# Mutating an antibody Fv against a DUF4240 domain-containing protein

The surface covered by this antibody is formed from helices and loops of a DUF4240 domain-containing protein from Bacillaceae. It is rich in acidic side chains, with aromatic and aliphatic residues scattered among them. All structures and binding effects described here, however plausible, are computed predictions and not measurements.

Target sequence: MTEKQMKQFEEALAKKLYKLDTEKHARSIGEAAYVDEETFFSPDFFLYARCLAVAKGKDFYEHVVKHPEAMPKDDEFEELLTLAAEAFEEKTKDEWDYVPSKDYETFSNERGWR

Starting Fv: VH: QVQLQQSRAELARPGASVKMSCKASGYNVIRAGIQWVKQRPGQALEWIGYIDLIFGYAKNNQKFKDKATLTADKSSSTAYMQLSSLTSDDSAVYYCAREYGRKSYWGQGTTLTVSS VL: DIVLTQSPAILSVTPGDSVSLSCRASQSVNFRLHWYQQRSHESPRLLITYASNLGSGIPSRFSGNGSGTDFTLNINSVETEDFGMYFCQQFYIGEYTFGGGTKLEIK

Predicted complex (target, then binder):
């Protein structure tokens, strides 16, 4: 993969993760699901559950976007977040410093958390 | 080159409050959710809580619910921890940390001494 | 809370020995367990992610295995730089917690 392709991968990933960053999706991830503001909810676990939904492929992802109850339960795939960075560092021996145009951290999608 | 720079050592009296800082710099700064960790001399690490730098979402270990208050300032990429009602048991090194992939980033620690 | 119990509390060895450190969780944390090393007067250093993945820049003499409730950190042929404290941390559900630590010291 070229450096341009690595950045394109990261951009696409960020947009897909942003789209899944909603309260409805967060309520459907199993034991760690969002309940209310007083119950502990791990923003990082939810991010990694969203990564798994993306990693399961286009058809699964598109289905889950429309059907939050189909989110993966009690599982995650953090490694998806680091794929571009690891590939870049292996190829160039320099540190990855690219920042995608979409913020995908949990709660970044304000409309999804009303 | 993500770096977490913590504030200077603190000396405080029992019953006082202190506020320490953890400034994130380098790439990916806006995604830096920060964990706070306590370590008394020769003791284990204790997880105090978590705060994200974007929205200030914070959750504390139940043990620290009334002891530690976590806040964040997105514009300066800085997390803060305020410790209240200090006792000698609060004398420790306090770390901030962030894990991303197979890397971790730890501040240098802030030493708090509470003297009677 | 999920309690992590590390054993032994102290492990005395000579350089060149191979050792295993135990971390047991009070309930399943799947693979969501990290191992940290802390040398004297230093901040903790990530060794192993997700129970078995070697951290960036960590020597291959370190390895981890286990899932659910029983986890092991292995150090093949201990070097003098390896002496210090080792902590496990779970990050699965609920409040994140650390184990009590194992001190690896020279015999």
């Amino acid at each position: 993969m070229t450096e341009k392709q690595m950045k394109q991968f990261e951009e696409a990933l960020a947009k897909k993760l942003y789209k899944l960053d909603t309260e409805k999706h967060a309520r459907s991830i199993g034991e760690a699901a969002y309940v209310d503001e007083e119950t502990f909810f791990s923003p990082d676990f939810f991010l990694y559950a969203r990564c798994l939904a993306v990693a399961k492929g286009k058809d699964f992802y598109e289905h889950v976007v429309k059907h939050p109850e189909a989110m993966p339960k009690d599982d995650e795939f953090e490694e998806l977040l680091t794929l571009a960075a690891e590939a870049f560092e292996e190829k160039t021996k320099d540190e990855w410093d690219y920042v995608p145009s979409k913020d995908y951290e949990t709660f970044s999608n304000e409309r999804g958390w009303r | 080159q993500v770096q977490l720079q913590q504030s200077r050592a603190e000396l405080a009296r029992p019953g006082a409050s202190v506020k320490m800082s953890c400034k994130a710099s380098g790439y990916n700064v806006i995604r830096a959710g920060i964990q706070w960790v306590k370590q008394r001399p020769g003791q284990a690490l204790e997880w105090i809580g978590y705060i994200d730098l974007i929205f200030g979402y914070a959750k504390n270990n139940q043990k620290f619910k009334d002891k530690a208050t976590l806040t964040a300032d997105k514009s300066s990429s800085t997390a803060y921890m305020q410790l209240s009602s200090l006792t000698s048991d609060d004398s420790a090194v306090y770390y901030c940390a962030r894990e991303y992939g197979r890397k971790s980033y730890w501040g240098q620690g802030t030493t708090l001494t509470v003297s009677s | 809370d999920i309690v992590l119990t590390q054993s032994p509390a102290i492990l005395s060895v000579t350089p060149g020995d191979s050792v295993s450190l135990s971390c047991r969780a009070s309930q399943s944390v799947n693979f969501r367990l990290h191992w940290y090393q802390q040398r004297s007067h230093e901040s903790p250093r990530l060794l192993i992610t997700y129970a078995s993945n070697l951290g960036s820049g960590i020597p291959s003499r370190f390895s981890g295995n286990g899932s659910g409730t029983d986890f092991t950190l292995n150090i093949n042929s201990v070097e003098t730089e390896d002496f210090g404290m080792y902590f496990c941390q779970q990050f699965y559900i609920g409040e994140y917690t650390f184990g009590g630590g194992t001190k690896l010291e020279i015999k």

Numbering is sequential along each chain. Antibody residues are marked HC (heavy chain) or LC (light chain), and unmarked residues belong to the target. Each design is made from, and compared with, the parent sequence, meaning the best one so far.

## HC p.Gly101Ile

The predicted interaction between the target and the HC p.Gly101Ile variant suffers greatly. HC Gly101, in CDR-H3, hydrogen-bonds to Glu78 through its backbone, whereas the variant has no reliable docked structure. A branched side chain may crowd this close approach or disfavor the loop conformation it requires. Glycine stays.

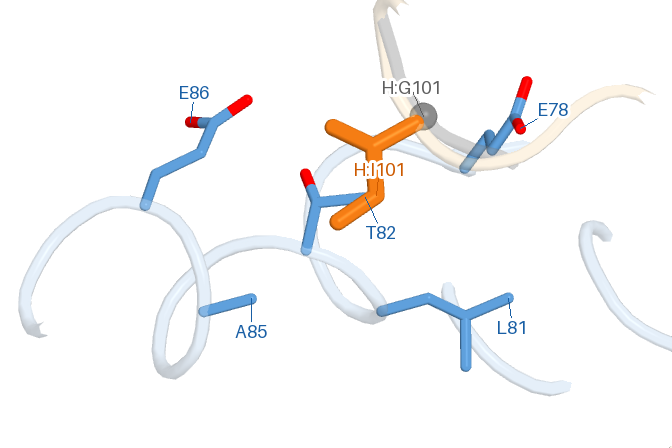
HC p.Gly101Ile is overlaid on the parent pose near Glu78, Leu81 and Thr82, with the old side chain gray, the new one orange and target residues blue. These views use one predicted model apiece and draw its polar contacts as dashes; a bond that most other predictions lack is treated as absent in the text.

## HC p.Tyr50Lys / LC p.Arg32Trp

In comparison to the parent sequence, the binder carrying HC p.Tyr50Lys / LC p.Arg32Trp shows a large loss of predicted affinity. HC Tyr50 in CDR-H2 rests against Pro43, and LC Arg32 in CDR-L1 forms a salt bridge with Glu76. The variant cannot be placed with confidence, and neither mutation can be blamed individually. Both are discarded.

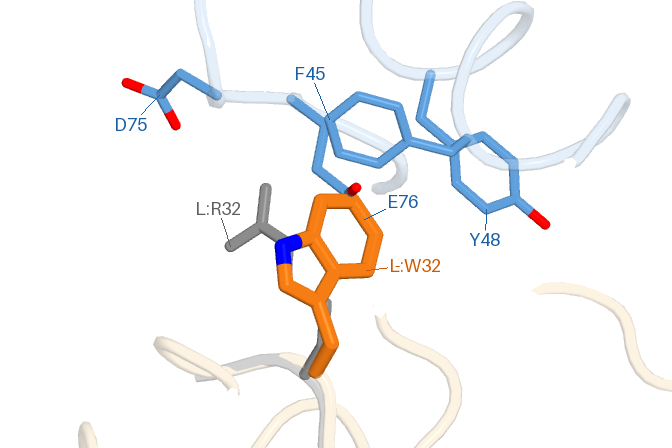
LC p.Arg32Trp is overlaid on the parent pose beside Phe45, Tyr48, Asp75 and Glu76.

## HC p.Tyr50His / LC p.Ile93Trp/p.Glu95Phe

With HC p.Tyr50His / LC p.Ile93Trp/p.Glu95Phe, the binder is expected to bind far less tightly. In the parent's CDR-L3, LC Ile93 only grazes Glu31 and LC Glu95 has no stable contact. No dependable pose emerges. The smaller ring at HC 50 may cover Pro43 poorly, or the new aromatics may overfill CDR-L3. The parent sequence stands.

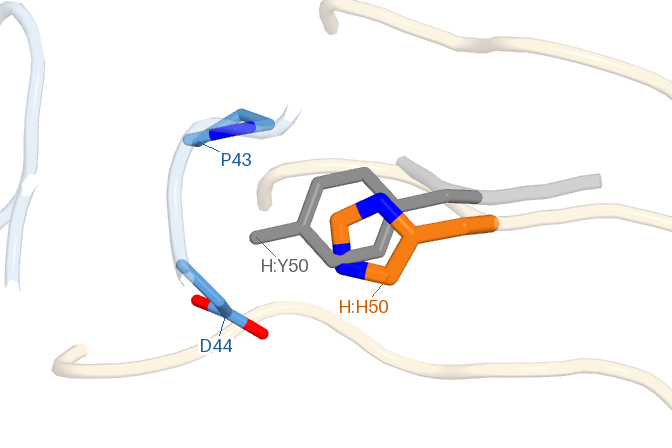
HC p.Tyr50His is shown with Pro43 and Asp44.

## HC p.Lys103Phe

Predicted binding affinity following HC p.Lys103Phe turns out much lower. HC Lys103 in CDR-H3 pairs with Glu89, a salt bridge that phenylalanine cannot form. Losing a positive charge beside an acidic surface is a plausible cause, although the variant's placement is too uncertain to confirm it. Lysine is retained.

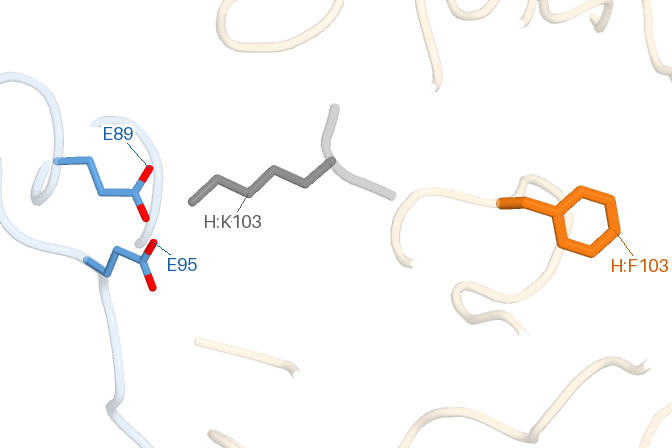
HC p.Lys103Phe is overlaid on the parent pose near Glu89 and Glu95.

## HC p.Ala32Leu/p.Phe55Ile

The HC p.Ala32Leu/p.Phe55Ile variant, built from the parent sequence, is predicted to be the stronger binder. In CDR-H1, HC Leu32 lightly touches Glu105, where alanine made no steady contact. In CDR-H2, HC Ile55 still packs against Phe107 but gives up the phenylalanine's contact with Ser108.

Nearby, HC Arg31 leaves Tyr104 and gains a salt bridge with Asp44 and a hydrogen bond to Tyr48. This rearrangement may outweigh both the loss of HC Tyr27 packing on Trp96 and the new proximity of HC Asp52 to the like-charged Glu105. Both mutations are carried forward, their contributions unresolved.

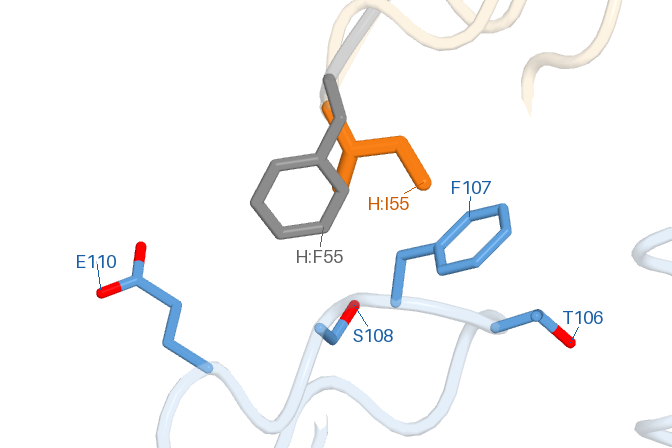
HC p.Phe55Ile is shown with Thr106, Phe107, Ser108 and Glu110.

## HC p.Arg31His / LC p.Phe31Tyr/p.Arg32Phe

Relative to the parent sequence, HC p.Arg31His / LC p.Phe31Tyr/p.Arg32Phe strengthens the modelled association with the target. HC His31 gives up the arginine's salt bridges with Asp44 and Glu105, but keeps its packing against Leu47 and Glu105 and hydrogen-bonds to Tyr48 and Glu105.

In CDR-L1, LC Phe31 only brushed Asp75 and Glu76. The tyrosine packs against both and hydrogen-bonds to Asp75 and the Glu76 backbone. LC Phe32 loses the arginine's salt bridge with Glu76 but lies across Asp74, Asp75 and Glu76 while still touching Phe45. Elsewhere, hydrogen bonds appear between HC Tyr50 and Asp44, the HC Leu32 backbone and Glu105, and HC Asn28 and the Asp97 backbone.

Close packing and neutral hydrogen bonds thus seem able to replace salt bridges here. All three mutations enter the parent sequence as a group.

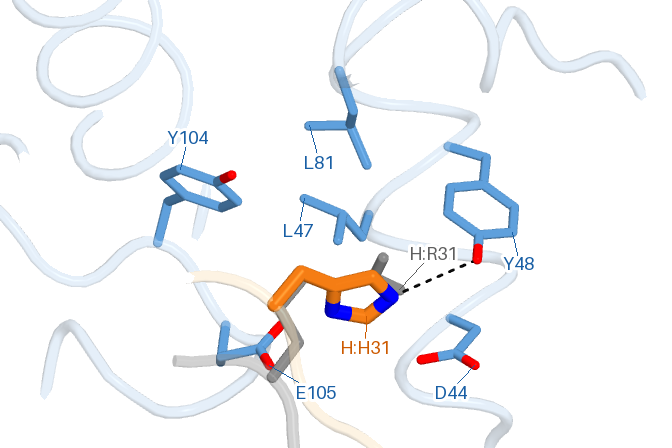
HC p.Arg31His is shown among Asp44, Leu47, Tyr48 and Glu105.

## LC p.Phe91Met

The predicted interaction between the target and the LC p.Phe91Met variant benefits. LC Phe91 in CDR-L3 makes only glancing contact with Phe45, whereas LC Met91 hydrogen-bonds to Ser42 through its backbone. HC Arg102 gains a salt bridge with Glu79, and HC Tyr27 replaces HC Asn28 in packing against Asp97. LC Tyr31 loses its bond to the Glu76 backbone, and LC Tyr92 leaves Glu31.

The effect appears indirect, with the slimmer, more flexible side chain perhaps letting the loops settle. Methionine is adopted.

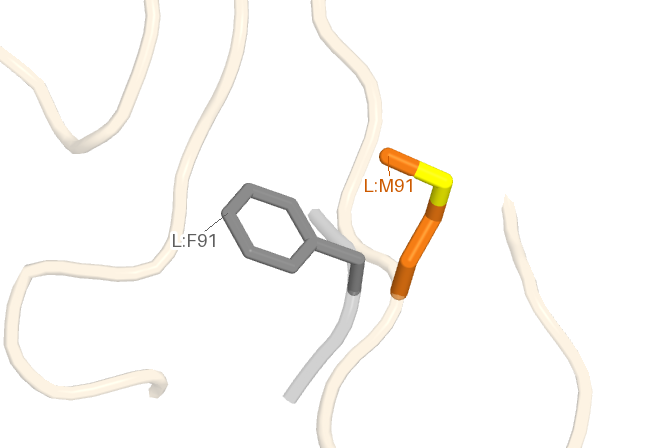
LC p.Phe91Met is shown with no target residue near enough to be drawn.

## HC p.Ile30Tyr / LC p.Glu95Asp/p.Tyr96Arg

In comparison to the parent sequence, the binder carrying HC p.Ile30Tyr / LC p.Glu95Asp/p.Tyr96Arg shows a steep loss of computed affinity. In the parent, HC Ile30 packs against Val99 and Pro100, LC Glu95 and LC Tyr96 both meet Phe40, and LC Tyr96 hydrogen-bonds to Ser42. The variant lacks a credible pose. Disturbed packing at either site could be responsible, and none of the mutations is kept.

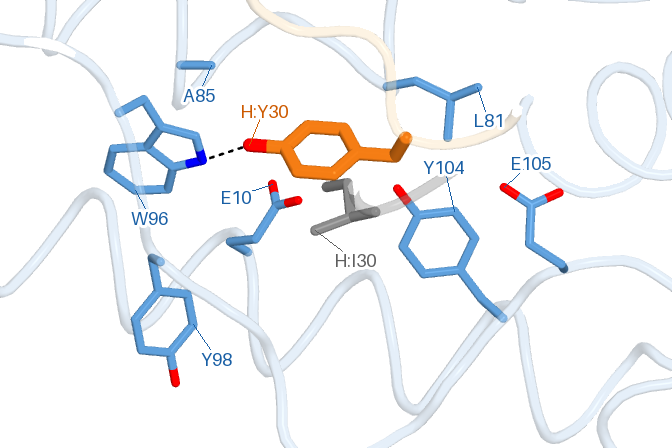
HC p.Ile30Tyr is shown with Leu81, Trp96, Tyr98 and Tyr104 among the surrounding residues.

## HC p.Tyr27Val/p.Gly33Gln/p.Tyr50Leu

With HC p.Tyr27Val/p.Gly33Gln/p.Tyr50Leu, the binder is expected to bind much less tightly. HC Tyr27 rests on Asp97, HC Gly33 just reaches Glu105, and HC Tyr50 now spans Phe40, Pro43 and Asp44. The variant cannot be docked convincingly. Removing two rings and adding bulk in place of glycine could each spoil the fit, so the cause remains open. The parent sequence is unchanged.

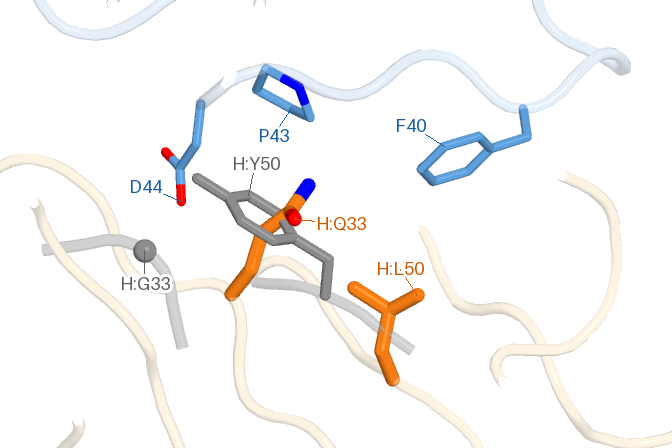
HC p.Gly33Gln/p.Tyr50Leu is shown with Phe40, Pro43 and Asp44.

## HC p.Leu32Glu

Computed binding affinity following HC p.Leu32Glu turns out far lower. The HC Leu32 backbone hydrogen-bonds to Glu105. Glutamate could in principle keep that bond, but it brings a negative charge close to Glu105, and repulsion may explain why no trustworthy complex is found. Leucine remains.

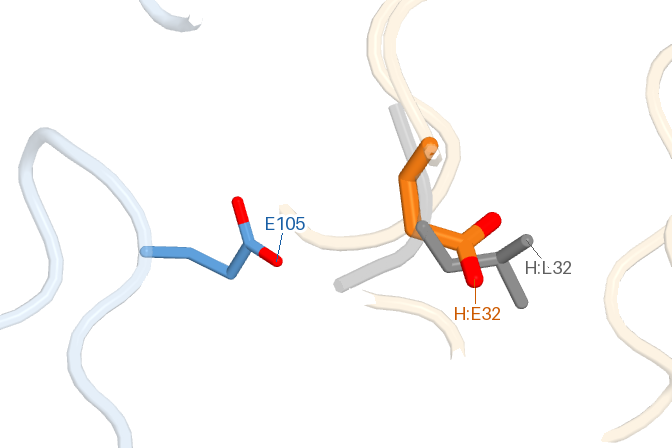
HC p.Leu32Glu is shown beside Glu105.

## LC p.Asn30Phe

The LC p.Asn30Phe variant is predicted to be a much weaker binder than the parent sequence. LC Asn30 in CDR-L1 hydrogen-bonds to the Asp74 backbone, and the variant has no well-defined pose. Phenylalanine is larger and lacks a polar group, which suggests that this site suits a compact hydrogen-bonding side chain. Asparagine is kept.

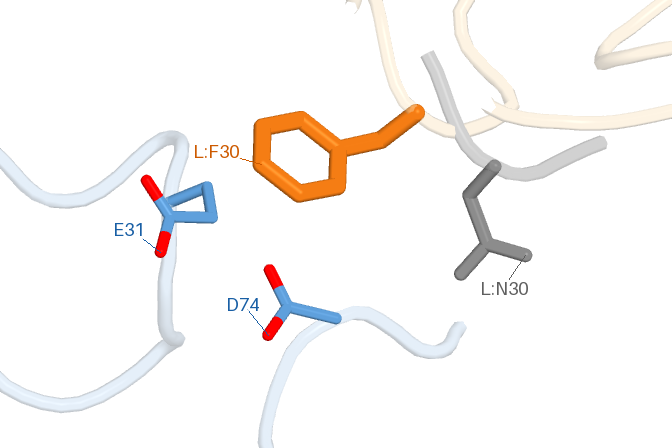
LC p.Asn30Phe is shown with Glu31 and Asp74.

## HC p.Tyr50Gln

Relative to the parent sequence, HC p.Tyr50Gln sharply weakens the predicted association. The tyrosine packs against Phe40, Pro43 and Asp44 and hydrogen-bonds to Asp44, while the variant's binding mode is unresolved. Glutamine can form hydrogen bonds but lacks the broad ring, so tyrosine's combination of shape and hydroxyl group probably matters. This agrees with the designs containing lysine, histidine or leucine here, though only glutamine is tested alone. Tyrosine stays.

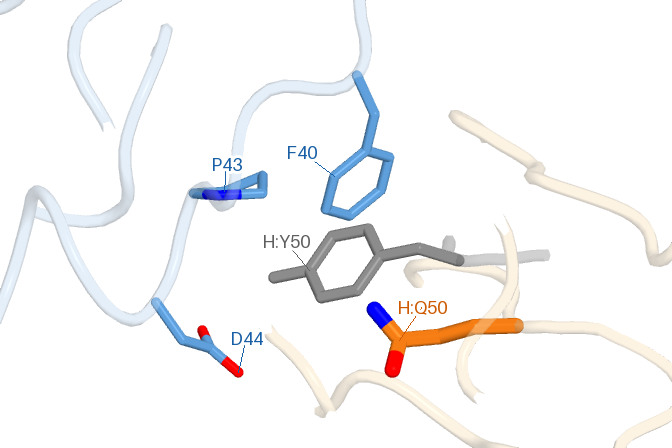
HC p.Tyr50Gln is shown with Phe40, Pro43 and Asp44.

## HC p.Asp52Lys / LC p.Ile93Val

The modelled interaction between the target and the HC p.Asp52Lys / LC p.Ile93Val variant suffers severely. HC Lys52 in CDR-H2 replaces the like-charge contact with Glu105 by salt bridges to Asp44 and Glu105, and LC Val93 packs against Glu31 and Ala32 as isoleucine did.

The pose shifts, however. HC Tyr100 gains packing on Asp44 and Tyr48, and HC Tyr27 bonds to the Tyr98 backbone, but HC His31 loses its Leu47 contact and its hydrogen bonds to Tyr48 and Glu105. The displacement may cost more than the charge pairing returns. Neither mutation can be singled out, and both are dropped.

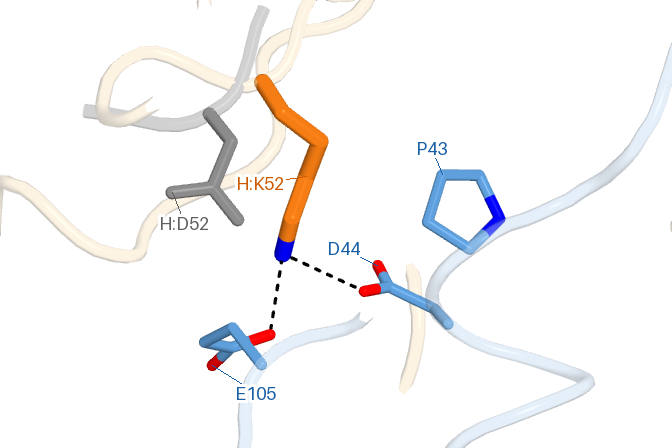
HC p.Asp52Lys is shown with Pro43, Asp44 and Glu105.

## HC p.Asn28Leu

In comparison to the parent sequence, the binder carrying HC p.Asn28Leu shows essentially no change in predicted affinity. HC Asn28 in CDR-H1 hydrogen-bonds to Glu89, whereas leucine makes no lasting contact. The HC Arg102 backbone gains a bond to Glu78, while packing is lost between HC Tyr27 and Asp97 and between LC Tyr31 and Glu76. The Glu89 bond appears dispensable or compensated, and the parent sequence is retained.

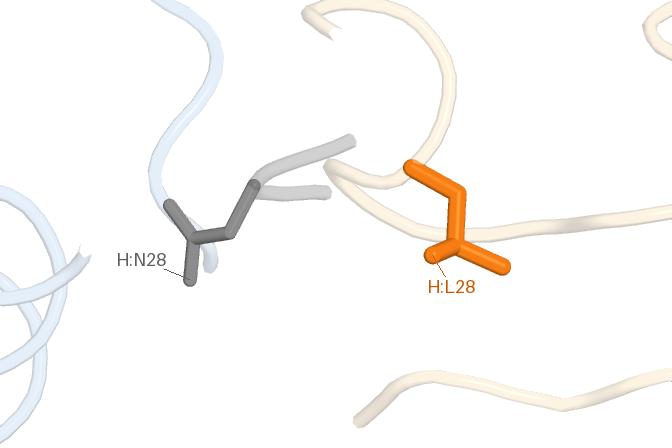
HC p.Asn28Leu is shown with the parent overlaid on the new pose and no target residue near enough to be drawn.

## HC p.Ile54Thr

With HC p.Ile54Thr, the binder is expected to bind less tightly. HC Ile54 in CDR-H2 packs against Asp103 and Glu105, but the smaller threonine scarcely reaches Asp103. HC Tyr57 gains contact with Phe40, while HC His31 loses its bond to Tyr48, HC Asp52 its packing on Glu105, and LC Ile93 its contact with Ala32. Even beside acidic residues, nonpolar bulk seems more useful here than a hydroxyl group. Isoleucine is kept.

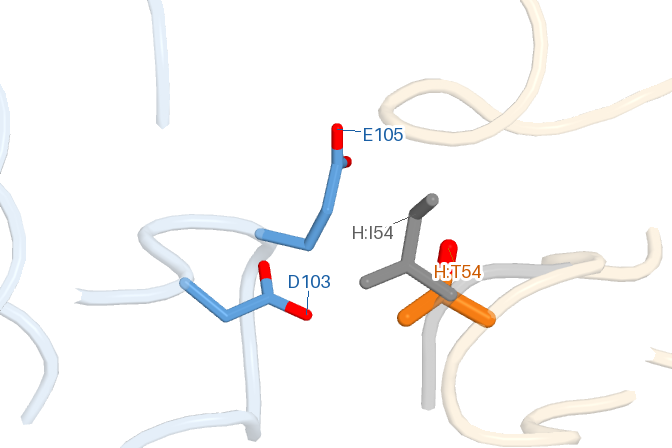
HC p.Ile54Thr is shown with Asp103 and Glu105.

## The resulting antibody and the target's preferences

The best design carries HC p.Arg31His/p.Ala32Leu/p.Phe55Ile and LC p.Phe31Tyr/p.Arg32Phe/p.Phe91Met. It is predicted to bind far better than the starting Fv, with a confidently modelled interface.

Final Fv: VH: QVQLQQSRAELARPGASVKMSCKASGYNVIHLGIQWVKQRPGQALEWIGYIDLIIGYAKNNQKFKDKATLTADKSSSTAYMQLSSLTSDDSAVYYCAREYGRKSYWGQGTTLTVSS VL: DIVLTQSPAILSVTPGDSVSLSCRASQSVNYFLHWYQQRSHESPRLLITYASNLGSGIPSRFSGNGSGTDFTLNINSVETEDFGMYFCQQMYIGEYTFGGGTKLEIK

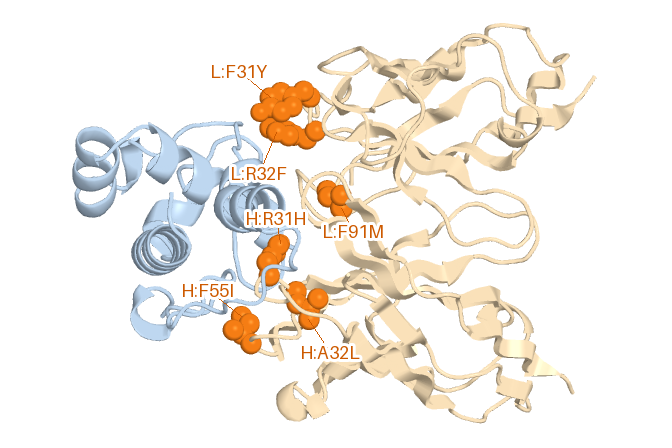
The final complex shows the target in pale blue and the antibody in pale orange, with side chains that differ from the start as orange spheres.

The predictions favor aromatic coverage of the patch from Phe40 to Asp44, most clearly by HC Tyr50, with LC Tyr96 alongside and flexible methionine at LC 91. Around Asp103, Glu105 and Phe107, they favor aliphatic side chains at HC 32, 54 and 55, together with hydrogen-bonding HC His31. The loop from Asp74 to Glu76 suits a small polar residue at LC 30, followed by tyrosine and phenylalanine. The support for HC His31, HC Ile55, LC Tyr31, LC Phe32 and LC Tyr96 comes from combined mutations.

In CDR-H3, glycine is preferred at HC 101 against Glu78. Lysine is preferred to phenylalanine at HC 103, although that comparison uses the starting Fv and its Glu89 salt bridge is absent from the final model. HC 28, by contrast, tolerates leucine.

The predictions argue against an acid at HC 32, bulk at HC 101 or LC 30, a smaller polar residue at HC 54, and replacing HC Tyr50. Although the surface is acidic, additional salt bridges do not guarantee a gain, and the favored designs rely on close packing and well-placed hydrogen bonds.